The starting design was an antibody Fv modelled against a LytR/AlgR family response regulator transcription factor from Cytophagales, possibly a single domain of it. Structures and outcomes here were all computed, so experiments might show different effects on binding.

Target sequence: MKVAIHPGTRNSYSEFQLQSVARHLNLPDIVLPFWGQRRKIPAYRITWLEGKGNYTVVHFSDGSEMIVSLTLKKLEGRLPSEIFVRPHKKSIINLLYLQEIRTGKSVSICLANGNEIEVSRRKTTQFMKLVVAFQQEFLPLTMPYAMA

Starting Fv: VH: EVQLVESGPALVKPTQTLTLTCSFSGFSLSSSDIIISWIRQPPGKALEWLALILFNPNFEYITYSSSLKTRLTISKDTSKSQVVLTMTNMDPVDTATYYCARIFLDPETGTIAFDLWGRGTLVTVSS VL: QPVLTQPPSASGTPGQRVTISCSGSSSFSGDRLMSWYQQVPGTAPKLLIYGNNQRASGVPDRFSGSKSATSASLAISGLQSEDEADYYCAAYYFGRGSQWVFGGGTKLTVL

In silico complex, binder last:
Amino acid sequence: MKVAIHPGTRNSYSEFQLQSVARHLNLPDIVLPFWGQRRKIPAYRITWLEGKGNYTVVHFSDGSEMIVSLTLKKLEGRLPSEIFVRPHKKSIINLLYLQEIRTGKSVSICLANGNEIEVSRRKTTQFMKLVVAFQQEFLPLTMPYAMA
Amino acid sequence: EVQLVESGPALVKPTQTLTLTCSFSGFSLSSSDIIISWIRQPPGKALEWLALILFNPNFEYITYSSSLKTRLTISKDTSKSQVVLTMTNMDPVDTATYYCARIFLDPETGTIAFDLWGRGTLVTVSS
Amino acid sequence: QPVLTQPPSASGTPGQRVTISCSGSSSFSGDRLMSWYQQVPGTAPKLLIYGNNQRASGVPDRFSGSKSATSASLAISGLQSEDEADYYCAAYYFGRGSQWVFGGGTKLTVL
């Protein structure tokens, strides 16, 4: 079974819509020690984070990636919990890019950039609760600006 | 005493595959993550980065120069304390001194640099 | 692909101060953490400066690094004959497949 999360075309909320969500949710910029660079990143530019042992690869909406020498566990506490969730031990995802939830033998998700990410059996119930809460808060913010 | 030593053939023919080995000593695989990179330098020319491999007991992370990605493979052999680079379809323009180097990374700041270099090995590709 | 640009040569006399510049393409930002390497002819490169301005172990304090939003600089004060070498800047860039970029190098002659 498939549940579409974002209305409209497969790949996009506009930059304006993302900025509007960031303002309404009061999302902070994220400051992380990327390899070779120290900078603030708007939370809406991160699509997902991929665990690689003691390291994490941070994936961005433009298809680029950066690496940090922090575990997913440490990163989880530094990310705004309104939009970042950890459905699996190796992944943190940004709900702004969650396009589809697939159910069956196991639960998986599809991000707007085409990545498929497993939801661990242990985490399925809490994950679905967070998605519902996000939809209730997020869906009104993605409507035309006059409704914000 | 921490050391890196490159080894491989001094001469290869065009189209052959080059295999280079970086042997490292004086640091423990079990006590820290290791990041090893390959860099080359054609005679009289600038340094050019080729690839890196980051590894620990639980994973590896590998990146390649985008222009050479299809020709390069980097791997580790932890039982021999070695990192191996292969480069396919060698051409006379690939004549260079090939270096292996260790990357230092400060996880708190993201500061990164090549803090230890091997002596390099010259590879000549015949015409 | 990002490019780091250095002057091809520099010169000075013993005791003088010499500055070698390194400028980046449009993606060169004030956040970028630069490193500098010395290569004496016939030898491997060695790390001088990391994190824009931190000296590597064993590097004399007459070597210093700095960075602005548009360029990085290596300065050598009290120039000595053994400083005659090639000098390279480098940075780690993000993109599709992260990569290191070296500058073209500067040959420093001590007159």

Residues are numbered sequentially along each chain, not by an antibody scheme. The Fv sat around target Trp35, surrounding it with heavy Ile35, Leu54, Leu105 and Ile112 and light Tyr92. Heavy Gly110 and light Leu33 made backbone hydrogen bonds with target Gly36. On one side, heavy CDR-H1 and CDR-H2 met target Tyr55 and its neighbours. On the other, light CDR-L1 lay along target Gln37 to Arg39, and light Phe94 reached target Met66.

## Mutant 1

Heavy Asp33 to Leu, Leu54 to Val and Asn56 to Tyr, with light Ser98 to Asn, left predicted binding about the same. Leu33 still touched target Tyr55 but could not keep the aspartate's hydrogen bond, and the shorter Val54 reached only target Trp35. Tyr56 added packing against target Asn54 and Tyr55 and a hydrogen bond to Asn54, while light position 98 stayed peripheral. Gains and losses may have cancelled, and the starting Fv remained the working design.

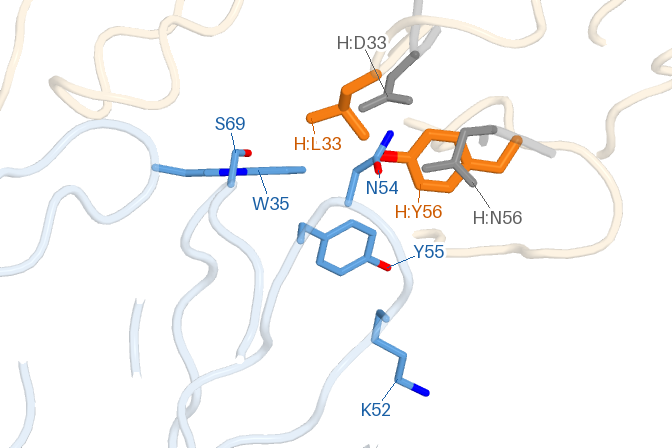
Heavy Asn56 to Tyr and Asp33 to Leu near target Asn54 and Tyr55, with old side chains gray, new ones orange and target residues blue. Throughout, dashed lines are the polar contacts of just the one model drawn; the text follows the consensus of the predictions, so the two can differ.

## Mutant 2

With heavy Gly110 to Glu and light Tyr92 to Val, predicted affinity fell sharply. The mutant could not be placed reliably on the target and was dropped. Gly110 had bonded to the target Gly36 backbone, and Tyr92 had rested against target Trp35. A long, charged side chain may fit poorly so near the target backbone, but the two mutations were not tested separately.

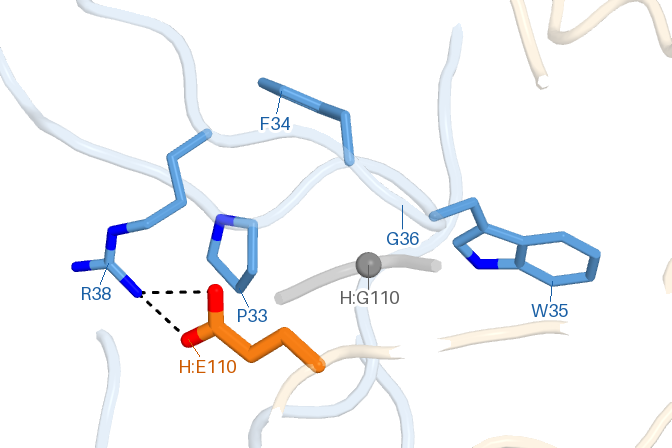
Heavy Gly110 to Glu beside target Pro33 to Gly36 and Arg38.

## Mutant 3

Light Arg96 to Lys, in CDR-L3, ranked about level with the working design. The arginine had only grazed target Asp62 and Ser64, and the lysine made no lasting contact. There was apparently little to lose, and Arg96 stayed.

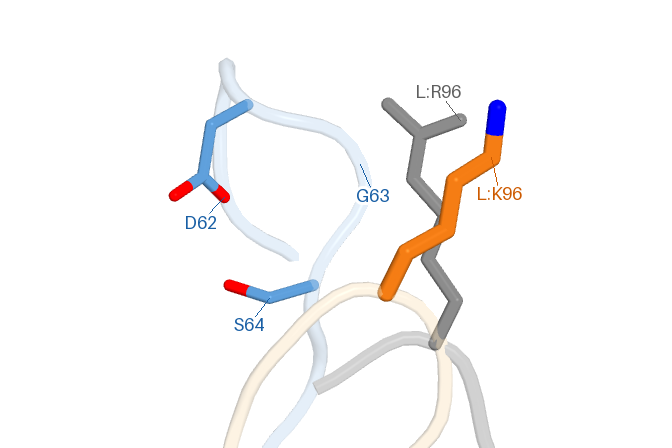
Light Arg96 to Lys near target Asp62, Gly63 and Ser64.

## Mutant 4

Heavy Phe59 to Ser, in CDR-H2, made predicted binding stronger. The ring had lain against target Lys52, Gly53 and Tyr55, whereas serine just brushed Lys52. Around it, heavy Glu60 gained a backbone hydrogen bond to target Tyr55, heavy Leu52 reached target Trp35, and heavy Asp33 traded its Tyr55 contacts for a hydrogen bond to target Asn54. Removing the bulky ring probably let the loops settle more comfortably. This became the working design.

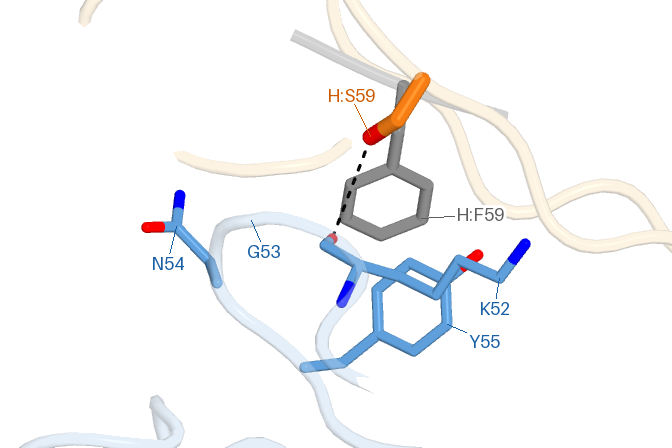
Heavy Phe59 to Ser beside target Lys52 to Tyr55.

## Mutant 5

Heavy Ser59 to Asp and Leu105 to Asn, together with light Leu33 to Gly and Arg96 to Glu, came out far behind in the prediction. No dependable pose emerged, and none of the mutations was kept. Ser59 had made little contact, but Leu105 had covered target Trp35 and Ser69, and Leu33 had lain against target Gly36 and Gln37. Arg96 had by now bonded to the backbone of target Asp62. Lost hydrophobic packing and an acid placed near Asp62 are both plausible causes.

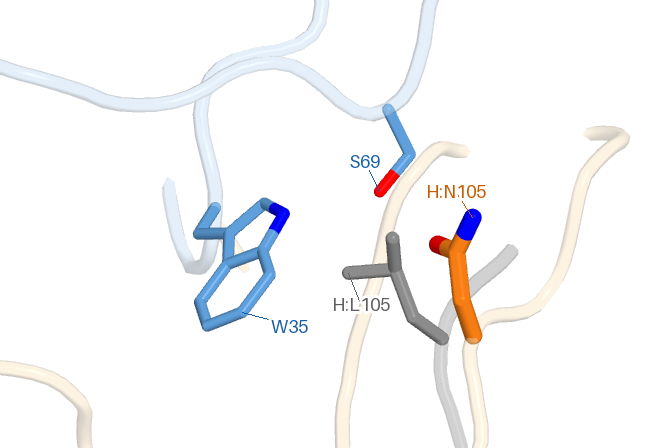
Heavy Leu105 to Asn near target Trp35 and Ser69, with the mutant laid onto the earlier design's pose.

## Mutant 6

Predicted affinity rose with heavy Gly110 to Val plus light Arg32 to Thr, Tyr92 to Val and Phe94 to Asn. Val110 kept the backbone bond to target Gly36 and added packing against target Pro33, Gln37 and Arg38. Thr32 removed a positive charge from beside target Arg39, while Val92 only skimmed target Trp35.

Phe94 had made broad nonpolar contact. Asn94 still touched target Phe34 and Met66, but its amide also hydrogen-bonded to target Gln37 and the Trp35 backbone, and its own backbone bonded to target Arg39. Heavy Glu108 and light Ser29 gained hydrogen bonds too.

All four mutations were carried forward, and the credit cannot be divided among them. Val92 being tolerated here does cast suspicion on Glu110 in mutant 2, although the background differed.

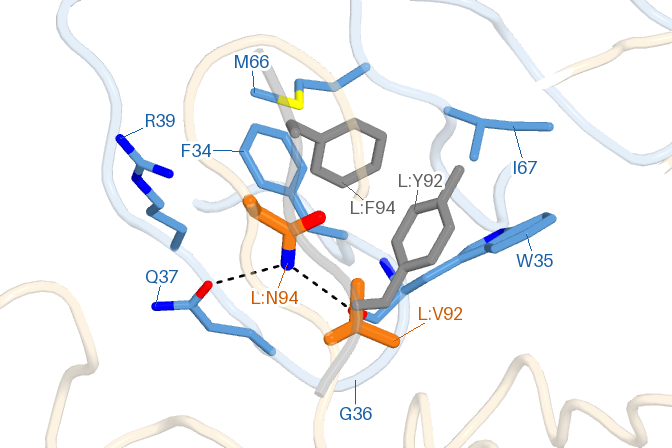
Light Phe94 to Asn and Tyr92 to Val near target Phe34 to Gln37, Arg39, Met66 and Ile67.

## Mutant 7

Light Ser98 to Thr had no clear effect on predicted affinity. Serine had brushed target Met66, and threonine lightly touched target Trp35, Glu65 and Ile67. Light Gly97 gained a backbone bond to Glu65, but light Asn94 lost its bond to target Gln37 and light Arg96 its salt bridge with target Asp62. The trade looked even, and the mutation was not adopted.

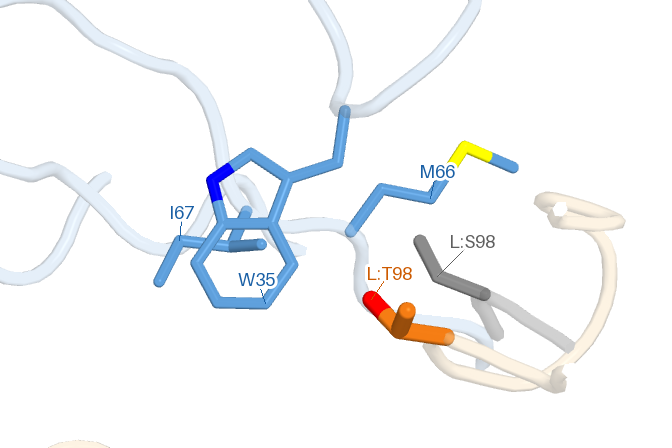
Light Ser98 to Thr near target Trp35, Met66 and Ile67.

## Mutant 8

Heavy Asp33 to Asn and Glu108 to Gln, combined with light Ser29 to Met and Asn94 to Val, ranked far lower. Without a trustworthy pose, only the old contacts offer clues. Asp33 had bonded to target Asn54, Ser29 to target Gln37, and the Glu108 backbone to target Arg38. Met29 and Val94 cannot make the side-chain hydrogen bonds of the residues they replaced, which may explain the fall. The set was discarded.

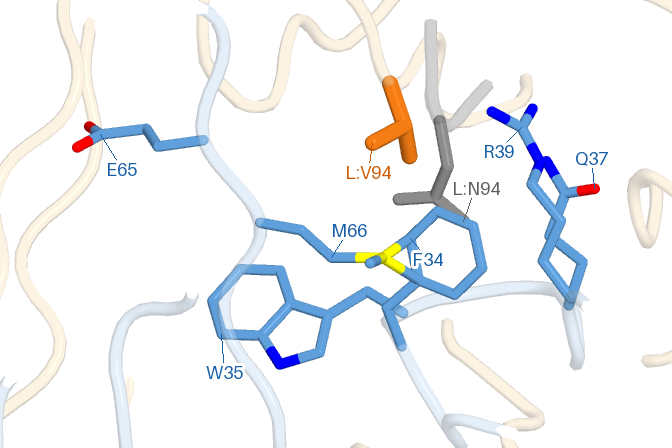
Light Asn94 to Val among target Phe34, Trp35, Gln37, Arg39, Glu65 and Met66.

## Mutant 9

After heavy Pro107 to Gln, in CDR-H3, predicted binding was essentially unchanged. Proline had been at the fringe of target Arg38 and Ser69. Glutamine bonded to the target Asn54 backbone and leaned against target Tyr55 and Ser69. The contacts do not explain why this brought no benefit, and Pro107 was retained.

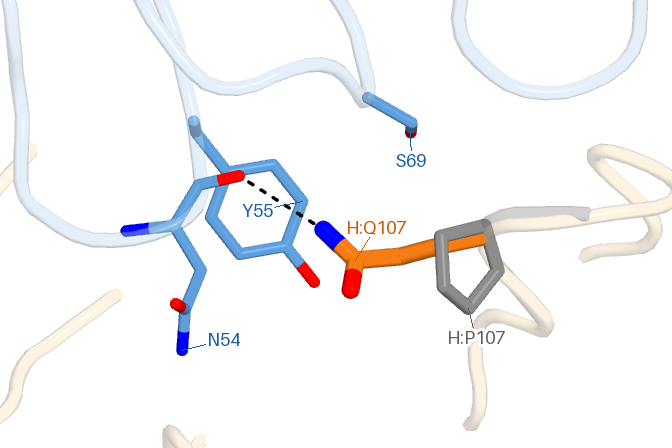
Heavy Pro107 to Gln near target Asn54, Tyr55 and Ser69.

## Mutant 10

Light Gly97 to Arg and Ser98 to Thr came out ahead in the prediction. Both positions had made only glancing contact. Arg97 now lay along target Glu65, formed a salt bridge with it and bonded to the target Gly63 backbone. Thr98 nestled against target Trp35 and Ile67 and bonded to the Ile67 backbone. Light Arg96 gave up its salt bridge with target Asp62 but gained a backbone bond to Glu65.

Since Thr98 alone had been neutral, the gain seems to require Arg97, whose long, positive side chain suits this acidic patch. Both mutations entered the working design.

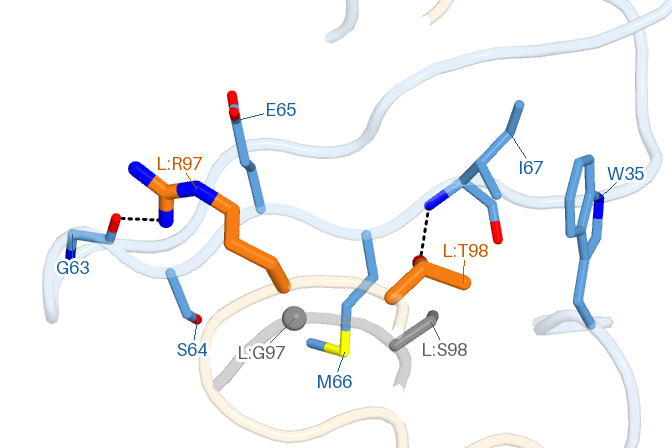
Light Gly97 to Arg and Ser98 to Thr beside target Trp35 and Gly63 to Ile67.

## Mutant 11

Heavy Ile36 to Leu with Ile112 to Val gave about the same predicted affinity. Position 36 stayed out of the interface, and Val112 touched target Trp35 as isoleucine had. A slightly smaller hydrophobic group seemed sufficient, but neither mutation was kept.

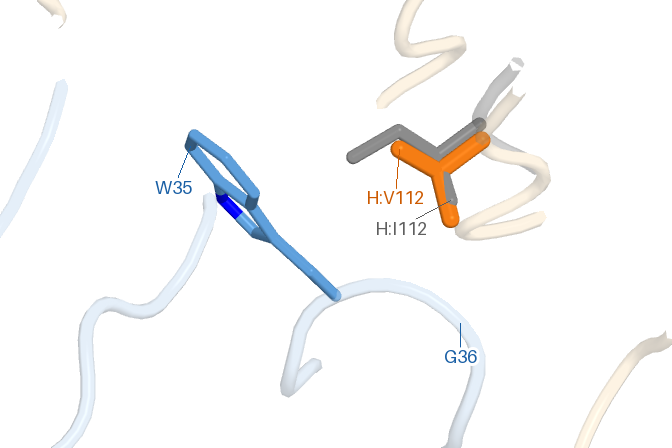
Heavy Ile112 to Val next to target Trp35 and Gly36.

## Mutant 12

Heavy Phe104 to Tyr did not shift the ranking appreciably. Although it lies in CDR-H3, neither ring made steady contact with the target, so the added hydroxyl had no partner there. The working design kept Phe104.

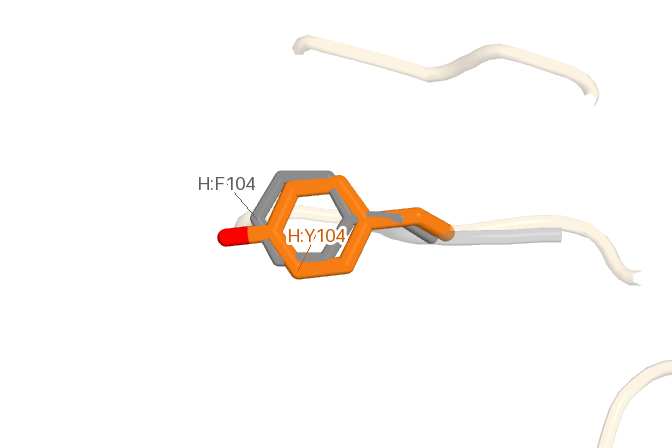
Heavy Phe104 to Tyr, with no target residue close enough to draw.

## Mutant 13

With heavy Asn56 to Gln, predicted affinity held roughly steady. The longer amide extended a faint contact with target Lys52 and Gly53 to Asn54 and Tyr55, while heavy Ser59 lost its packing against Lys52. No firm interaction appeared, and Asn56 stayed.

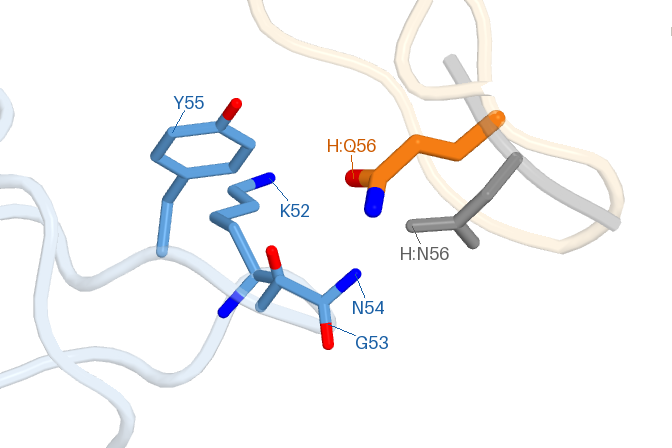
Heavy Asn56 to Gln near target Lys52 to Tyr55.

## Mutant 14

Heavy Ser31 to Thr and light Asn53 to Asp finished about even in the prediction. Neither position engaged the target before or after, which probably explains the indifference. Both were set aside.

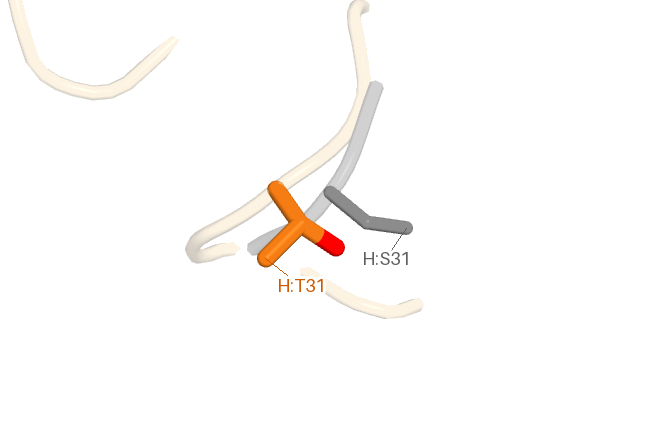
Heavy Ser31 to Thr, with no target residue within drawing range.

## Mutant 15

Predicted binding was weaker with heavy Phe104 to Tyr and Val110 to Gly plus light Arg97 to Gly and Thr98 to Ser. Gly110 kept the backbone bond to target Gly36 but lost the valine's packing. Gly97 lost the salt bridge with target Glu65 and the bond to target Gly63, and Ser98 no longer bonded to target Ile67. As Tyr104 alone had been neutral, the three reversions were the likely cause as a group. The working design was unchanged.

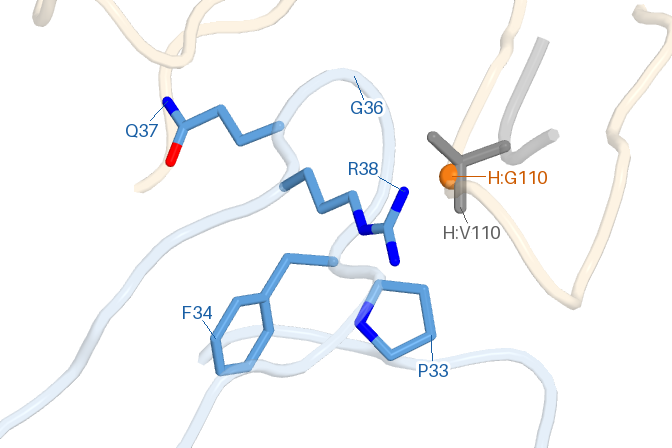
Heavy Val110 to Gly beside target Pro33, Phe34 and Gly36 to Arg38.

## Mutant 16

Heavy Phe104 to Tyr, paired with light Gly30 to Ser, ranked much the same as the working design. Neither the old nor the new residues held any contact with the target, and the pair was not carried forward.

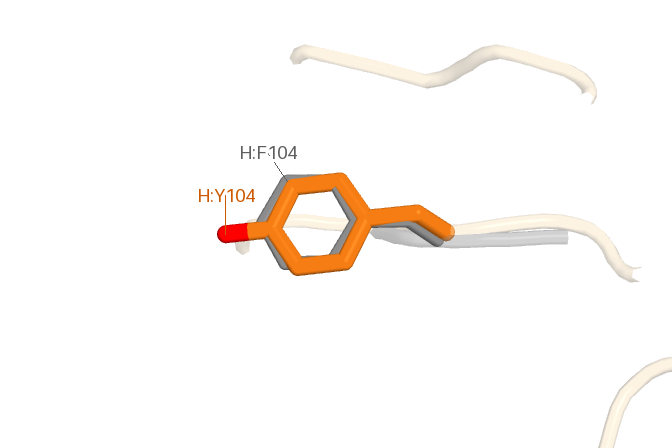
Heavy Phe104 to Tyr, with no target residue near enough to show.

## Mutant 17

Light Asn94 to Ser made predicted affinity far lower. Serine retained only the contact with target Met66, losing the packing against target Phe34 and the hydrogen bonds to target Trp35, Gln37 and Arg39. Light Arg97 and Thr98 also lost their bonds to the target backbone. Serine is probably too short either to bridge this site as asparagine did or to fill it as phenylalanine had. The result also makes Val94 a likely contributor in mutant 8. Asn94 stayed.

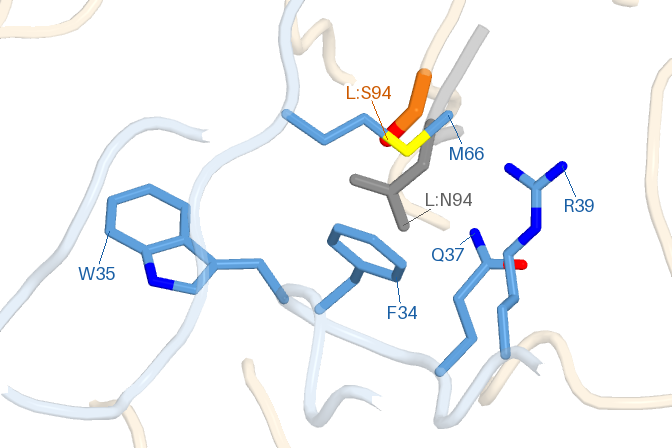
Light Asn94 to Ser among target Phe34, Trp35, Gln37, Arg39 and Met66.

## What this target wants from a binder

The best design overall was mutant 10, which ranked far higher than the start, with moderate confidence in its predicted interface. It carried heavy Ser59 and Val110 and light Thr32, Val92, Asn94, Arg97 and Thr98.

Final Fv: VH: EVQLVESGPALVKPTQTLTLTCSFSGFSLSSSDIIISWIRQPPGKALEWLALILFNPNSEYITYSSSLKTRLTISKDTSKSQVVLTMTNMDPVDTATYYCARIFLDPETVTIAFDLWGRGTLVTVSS VL: QPVLTQPPSASGTPGQRVTISCSGSSSFSGDTLMSWYQQVPGTAPKLLIYGNNQRASGVPDRFSGSKSATSASLAISGLQSEDEADYYCAAVYNGRRTQWVFGGGTKLTVL

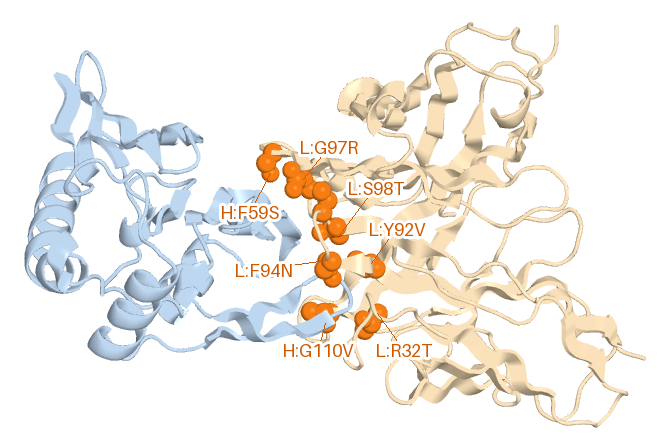
The whole final complex, with the target pale blue, the binder pale orange and side chains that differ from the start as orange spheres.

The predictions favor a hydrophobic cradle for target Trp35, here formed by heavy Ile35, Leu52, Leu54, Leu105 and Ile112 with light Val92 and Thr98. Target Gly36 is held through backbone hydrogen bonds from light Leu33 and heavy position 110, where a compact nonpolar valine adds packing.

Around that core, they favor asparagine at light 94 to bond with the target's Trp35 to Arg39 stretch, and arginine at light 97, alongside Thr98, to engage target Glu65. Beside target Lys52, a small serine at heavy 59 is preferred to phenylalanine.

The clearest thing to avoid is shortening light Asn94 to serine. Glutamate at heavy 110 or light 96, valine at light 94, and removing the leucines at heavy 105 and light 33 are also suspect, though each was tried only in combination. Conservative swaps at the rim or outside the interface made little difference to predicted binding.